Scientist: How does a nanobody grip a patch of helix and strand covered in charged and polar side chains, which water already satisfies well? The target is a universal stress protein from Halobacteriales.

The target sequence is: MNNRVLVPVDGSENAWKAFEFAINEHNDDTLVVLYVVNPLEGEYELTGAKKRAKKRSKQIEQEVHDRVAEHNNSVDLQYVTREGRPQEEILAYIDESNIDQVVIGTRGLSGIKRILMGSVTETIVRKASVPVNVI

The starting nanobody is: QVQLQESGGGLVQAGGSLRLSCAASGSIIGVEQITWYRQAPGKQREWVATMDKDGDETYASSVEGRFTLSRDNAKNTVYLQMNSLKPEDTAVYYCNLNTLTPPYWGQGTQVTVSS

Folding the sequences together gives this model.
Amino acid sequence: MNNRVLVPVDGSENAWKAFEFAINEHNDDTLVVLYVVNPLEGEYELTGAKKRAKKRSKQIEQEVHDRVAEHNNSVDLQYVTREGRPQEEILAYIDESNIDQVVIGTRGLSGIKRILMGSVTETIVRKASVPVNVI
Amino acid sequence: QVQLQESGGGLVQAGGSLRLSCAASGSIIGVEQITWYRQAPGKQREWVATMDKDGDETYASSVEGRFTLSRDNAKNTVYLQMNSLKPEDTAVYYCNLNTLTPPYWGQGTQVTVSS
């Protein structure tokens, strides 16, 4: 029985740093990479936001697999998507899916608010039922 | 415990087509993701494509536009349609269900593309 390590990603540099850390430090475990699609109901259906969210999710999945391939790709990986508020979906996934620990980035470095995970990380650290490693 | 069996491989000329099958011994309804991998001799295992529970498909850049996933829930089977095959696609192809813990790797199905 190997450990299941949850790695939330959103495409930000800090999320990728946390993912790279997990690849290297948990190479004997199962990495569960979680991307939460955050639909804004009106904006999701207006201005092509839904189409952009789908495209971004596919790009993130491709990037996840590309990064694993660059690291000897023997890591046992699962890629999972959820829809909703990131902190809510991450906490729910921890409780429902036998997650043993979380590896998460501190916060996005850009001024683009939709890729910032600072308040999400704080919430996960405060409320998660398992150990959280902030990178 | 759900078991998986890959089939449909073979020898084909470059530019040709093959359809691989991944048959499950139980229901695939509710399976979060079904993923195809391939491994060429002397290379590391490589992700090819993923289908999620909603039927959304994601492909490696090396196969996008040439390979297509489909599923038949009544037969508990996922298909990988491979068109415009290249010698670089030569590999053993494996399927895997996301919800299997630990993941099981079967014998796979050999695809050989001659130039």

Colleague: Its contacts have to repay the water they displace. All the structures and outcomes here are computed, and none is measured. Numbering is sequential along each chain, with no antibody scheme. Each trial is compared with the reference, the best design so far.

Scientist: We begin with E32D/L100Y. The binder's E32, in CDR1, forms a salt bridge with target R82, while its L100, in CDR3, has no lasting contact. What happens?

Colleague: Predicted binding is weaker, with no reliable placement on the target. Aspartate may be too short for the bridge, or tyrosine awkward in the loop.

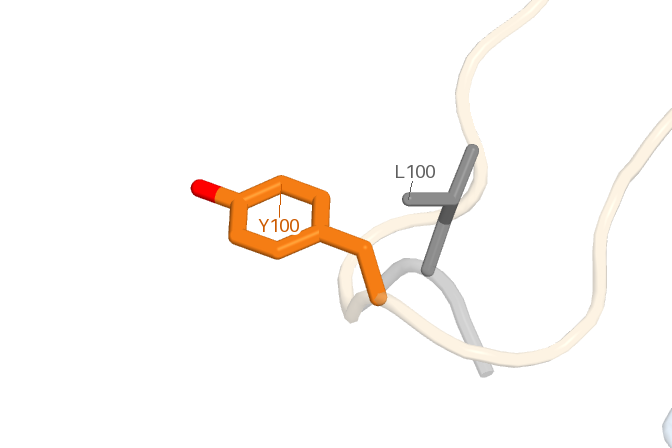
L100Y, overlaid on the earlier pose with no target residue near enough to draw; close-ups show old side chains gray, new ones orange and target residues blue. In every panel, a dashed line is a polar contact in that particular model; the description keeps to bonds found in a majority of the models.

Scientist: What about N98A? The binder's N98, in CDR3, lies against target Q78 and makes a backbone hydrogen bond with it.

Colleague: Predicted binding is essentially unchanged, so the reference stays. Alanine still rests on Q78 without the hydrogen bond, suggesting that the amide is dispensable here.

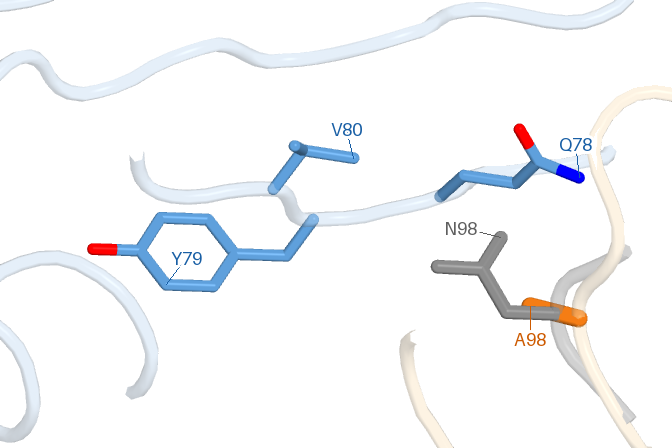
N98A beside target Q78, Y79 and V80.

Scientist: P103N replaces a CDR3 proline that has no regular partner on the target. How does it fare?

Colleague: It is expected to be a stronger binder and becomes the reference. N103 hydrogen-bonds to target D76, probably because its amide offers the carboxylate a donor that proline lacks.

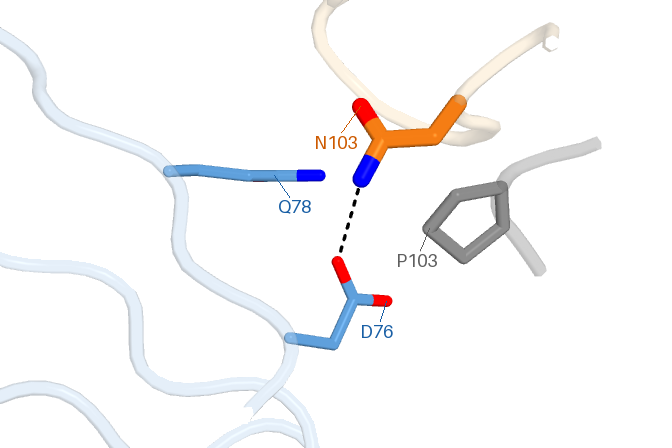
P103N with target D76 and Q78.

Scientist: Then D56S/T99N/N103D. The binder's D56, in CDR2, salt-bridges to target K54, T99 grazes target Q78, and N103 bonds to D76.

Colleague: Predicted binding is much weaker, and no dependable pose emerges. Removing a charge pair and placing an acid beside D76 could both hurt, but these mutations aren't tested separately.

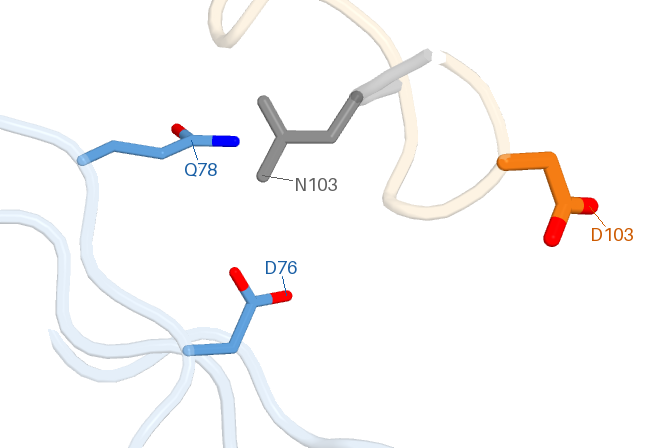
N103D, overlaid on the earlier pose, near target D76 and Q78.

Scientist: And Y59N/N103G? The binder's Y59, in CDR2, makes a backbone hydrogen bond with target Q62, and N103 has its bond to D76.

Colleague: This variant is expected to be a weaker binder, and its position is uncertain. Glycine has no side chain to offer D76, though losing the tyrosine may matter too.

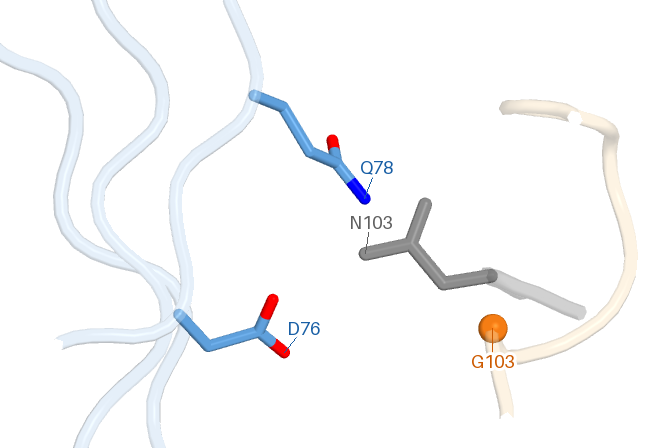
N103G, overlaid on the earlier pose, beside target D76 and Q78.

Scientist: D56N/T101V/N103G changes the binder's partners for target K54 and D76, plus T101, which brushes target R4, Q78 and N98. What follows?

Colleague: Much weaker predicted binding, without a trustworthy pose. Plausibly, giving up both the charge at binder position 56 and the donor at 103 is costly. Valine's share is unknown.

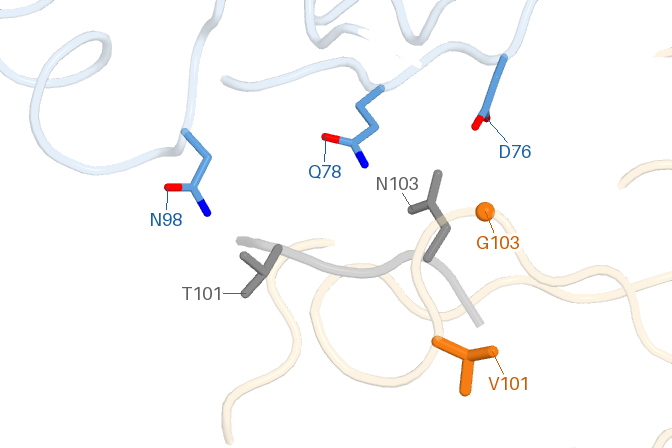
N103G/T101V, overlaid on the earlier pose, with target D76, Q78 and N98.

Scientist: Consider D52N/T58S/L100T. In the binder's CDR2, D52 has no persistent contact, while T58 lies against target K58 and E61 and hydrogen-bonds to E61. L100 now makes a backbone bond with target R4.

Colleague: Predicted binding is stronger, and all three mutations enter the reference. N52 remains unengaged, S58 keeps the E61 bond, and T100 lightly touches target R4 and N98. The pose shifts: binder Q33 gains a bond to the target's L77 backbone and leans on Q78 instead of Y79, while the E32 bridge to R82 disappears. The new seating may explain the gain, but no single mutation can be credited.

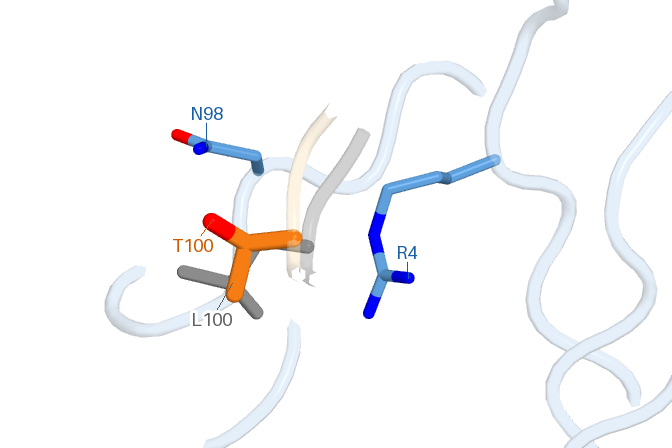
L100T, with the old binder overlaid on the new pose, near target R4 and N98.

Scientist: What of S58G/N96S? The binder's S58 bonds to target E61, and its N96, at the base of CDR3, just reaches target D76.

Colleague: It is expected to be a far weaker binder, with no convincing pose. Glycine removes the hydroxyl available to E61 and may loosen the backbone, although N96S could contribute.

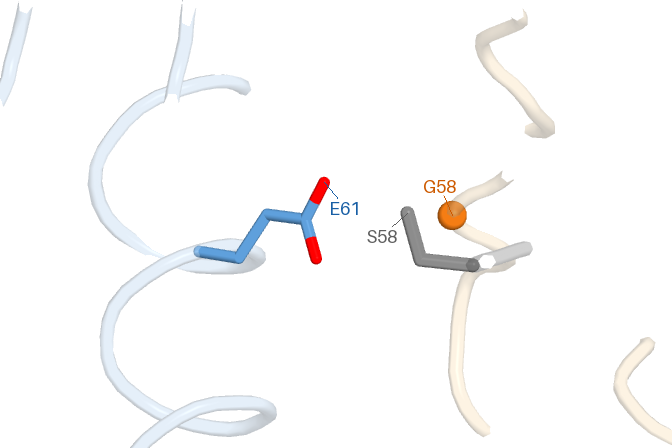
S58G next to target E61.

Scientist: N103T comes alone. In this reference, the binder's N103 hydrogen-bonds to target T30 and D76 and sits against D76.

Colleague: Predicted binding is weaker. Threonine only skims D76, and other contacts go, including binder Q33's bond to the L77 backbone. Its shorter, branched side chain probably can't reach both partners.

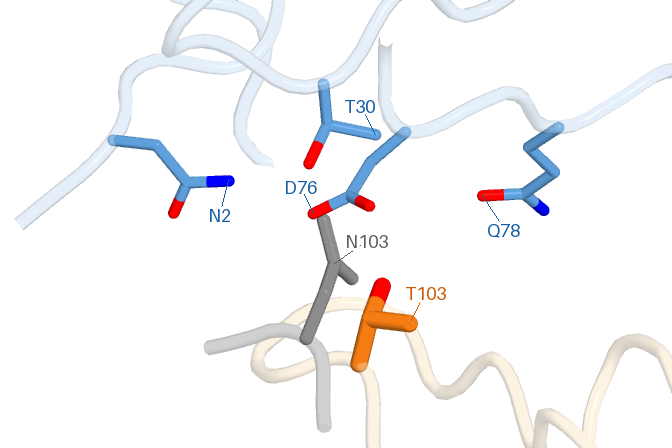
N103T among target N2, T30, D76 and Q78.

Scientist: How about T99A/T101P/N103D, all in CDR3? T99 brushes target R4 and Q78, T101 rests on target M1, and N103 links T30 and D76.

Colleague: Here predicted binding is far weaker, and the complex is poorly defined. Aspartate might repel D76, and proline might reshape the loop, but the causes can't be separated.

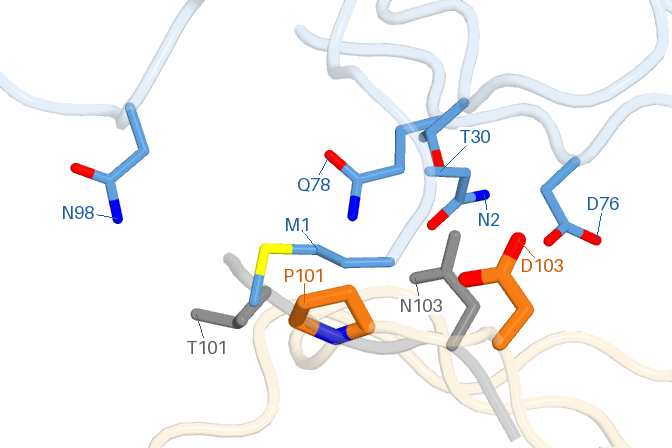
N103D/T101P, overlaid on the earlier pose, with target residues including M1, T30 and D76.

Scientist: Now S58H/T100R. The binder's S58 bonds to target E61, and its T100 grazes target R4 and N98.

Colleague: A much weaker binder is expected, with no settled placement. Histidine could crowd the helix, and arginine would bring positive charge near R4. Either might be responsible.

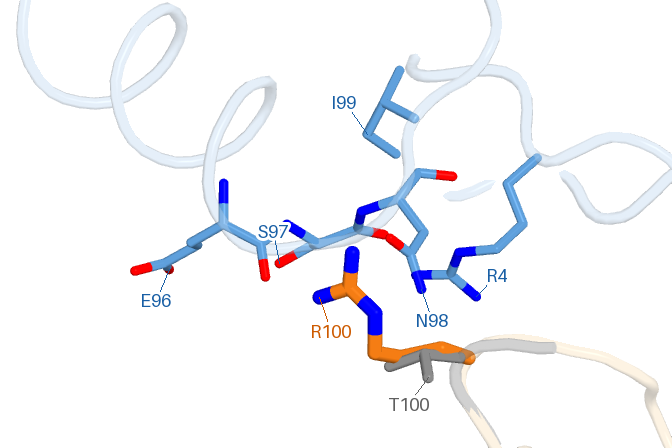
T100R, overlaid on the earlier pose, near target R4, E96, S97, N98 and I99.

Scientist: N96F puts an aromatic ring where the binder's asparagine makes only slight contact with target D76. What does that do?

Colleague: Predicted binding is stronger, making this the reference. F96 lies against D76, and binder T100 settles against target N98, although binder N98 loses a bond to the target's L77 backbone. The ring probably fills space that asparagine leaves open.

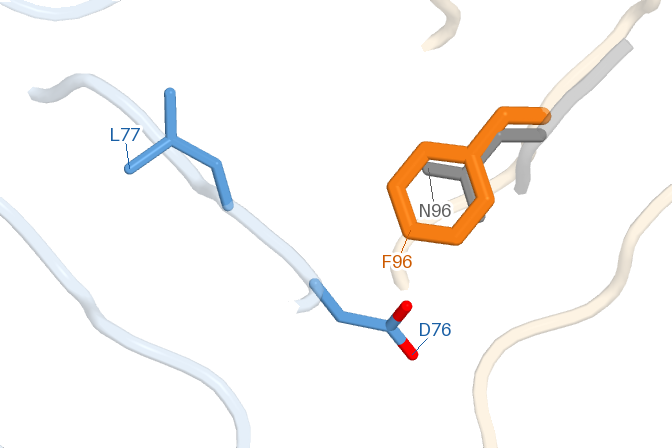
N96F beside target D76 and L77.

Scientist: Take Q33N/F96Y/N98S. The binder's Q33 bonds to the backbone of target L77 and Y79 and leans on Q78. Its F96 covers D76, and its N98 rests on Q78.

Colleague: The expected result is a weaker binder. N33 keeps only the Y79 bond, Y96 just brushes D76 and L77, and S98 hydrogen-bonds to Q78. Shorter reach at 33 or looser packing at 96 may outweigh that new bond.

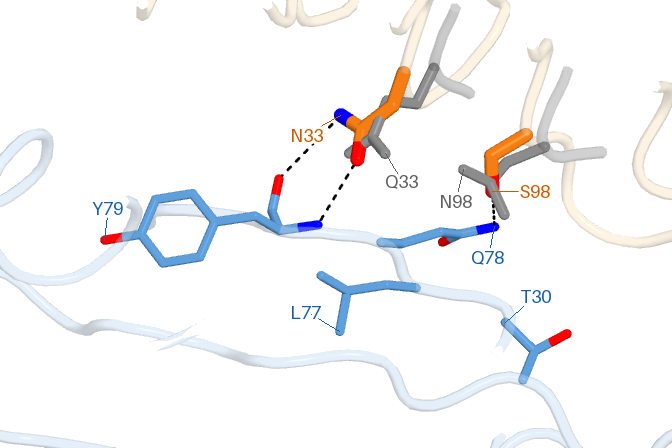
Q33N/N98S with target T30, L77, Q78 and Y79.

Scientist: And F96I, exchanging the binder's ring against target D76 for a branched hydrocarbon?

Colleague: Predicted binding is much weaker. I96 holds no consistent contact, and binder N103 loses its bond to target T30, though some polar contacts appear elsewhere. Hydrophobicity alone seems insufficient, so the ring's reach and flat shape probably matter.

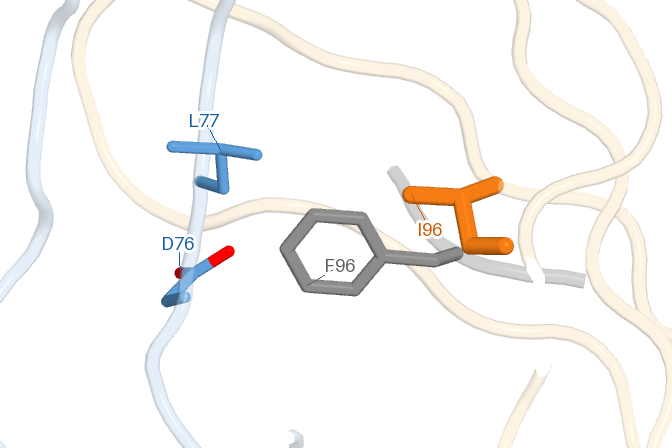
F96I near target D76 and L77.

Scientist: What about F96Y by itself, adding a hydroxyl to the ring that lies on target D76?

Colleague: That is expected to be a far weaker binder. Y96 still lies against D76 and even hydrogen-bonds to it, so the contacts don't explain the loss. Stripping water from the hydroxyl might cost more than the bond returns.

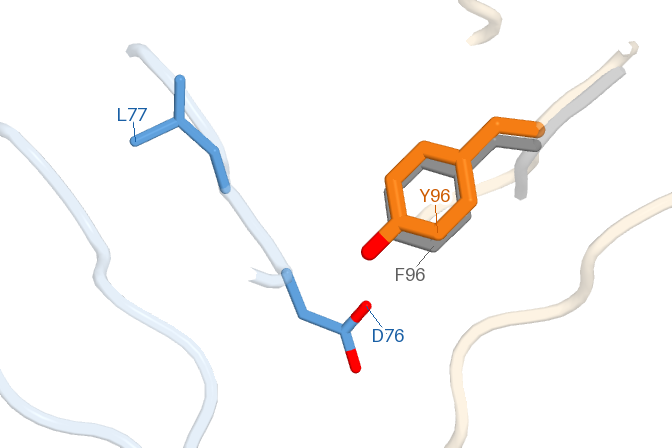
F96Y with target D76 and L77.

Scientist: In F96N/N98K/T100N, the binder residues being replaced rest on target D76, Q78 and N98, respectively. How does it compare?

Colleague: Predicted binding is far weaker. K98 salt-bridges to D76 and bonds to the L77 backbone, but N96 makes no lasting contact and N100 hardly reaches the target. Binder N103 loses its T30 bond, and binder W105 its D76 bond. The new bridge apparently can't make up for those losses.

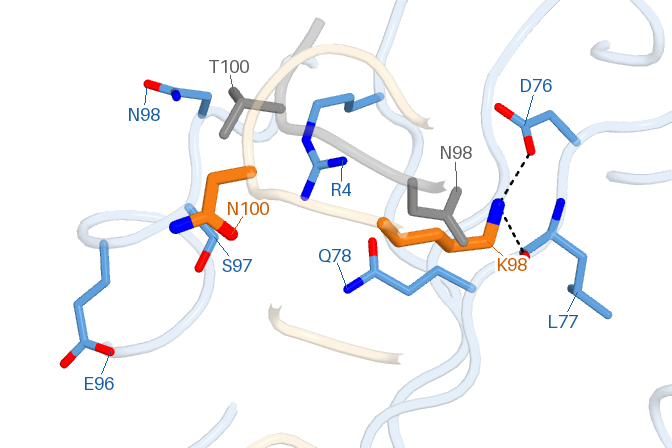
N98K/T100N among target residues including R4, D76, L77, Q78 and N98.

Scientist: N103H swaps the binder's amide, bonded to target T30 and D76, for an imidazole. What is the outcome?

Colleague: It is expected to be a much weaker binder, and no credible pose is found. Histidine can donate hydrogen bonds, but its bulkier, rigid ring probably fits this spot badly.

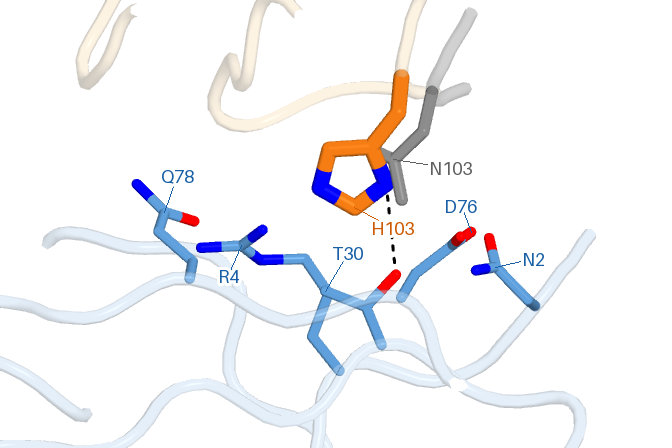
N103H, overlaid on the earlier pose, among target N2, R4, T30, D76 and Q78.

Scientist: Then S58N/N98A. The binder's S58 bonds to target E61, and its N98 lies against target Q78.

Colleague: Predicted binding is stronger, so both mutations are kept. N58 retains the E61 bond, rests on target K58 and bonds to its backbone, while A98 stays against Q78. Binder T50 also gains a bond to E61, and D56 a bridge to K54. Asparagine's extra reach is a plausible cause, since N98A alone makes little difference earlier, but that is in another background.

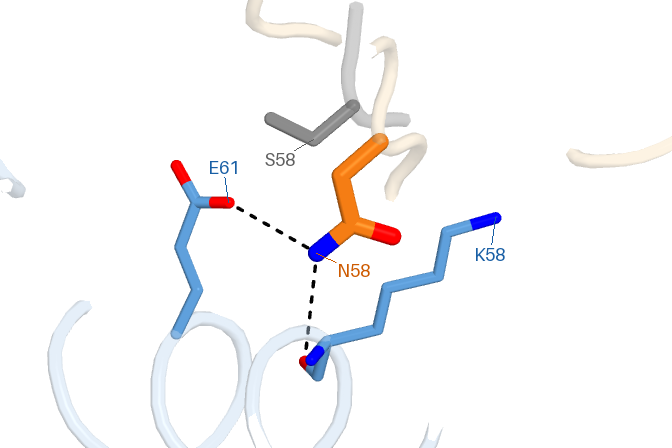
S58N beside target K58 and E61.

Scientist: Which design is best overall?

Colleague: That one, which carries D52N/T58N/N96F/N98A/L100T/P103N relative to the start. Its predicted binding is much stronger than the starting design's, and its interface is modelled with confidence.

Its sequence is: QVQLQESGGGLVQAGGSLRLSCAASGSIIGVEQITWYRQAPGKQREWVATMNKDGDENYASSVEGRFTLSRDNAKNTVYLQMNSLKPEDTAVYYCFLATTTPNYWGQGTQVTVSS

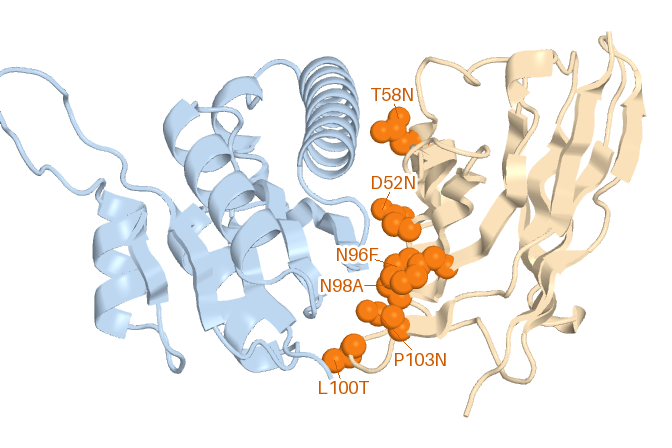
The final complex, with the target pale blue, the binder pale orange and side chains that differ from the start as orange spheres.

Scientist: So what does this target want from a binder?

Colleague: The predictions favor a close fit around target D76, with phenylalanine at binder position 96, asparagine at 103 reaching both T30 and D76, and W105 adding a hydrogen bond. Along the same strand, binder Q33 bonds to the L77 and Y79 backbone, and alanine at 98 suffices against Q78. The backbone of binder T99 and T100 engages target R4.

On the target's helix, they favor a compact hydrogen-bonding residue at binder position 58, asparagine in the best design, joining T50 at target E61. Binder D56 supplies an acid for target K54, and W47 lies across E61, Q62 and H65.

They disfavor isoleucine or tyrosine at binder position 96, and threonine or histidine at 103. Glycine or aspartate at 103, glycine or histidine at 58, and removing the acid at 56 also look risky, though each is seen only alongside other mutations. At this site, an added hydrogen bond or salt bridge does not by itself mean stronger predicted binding.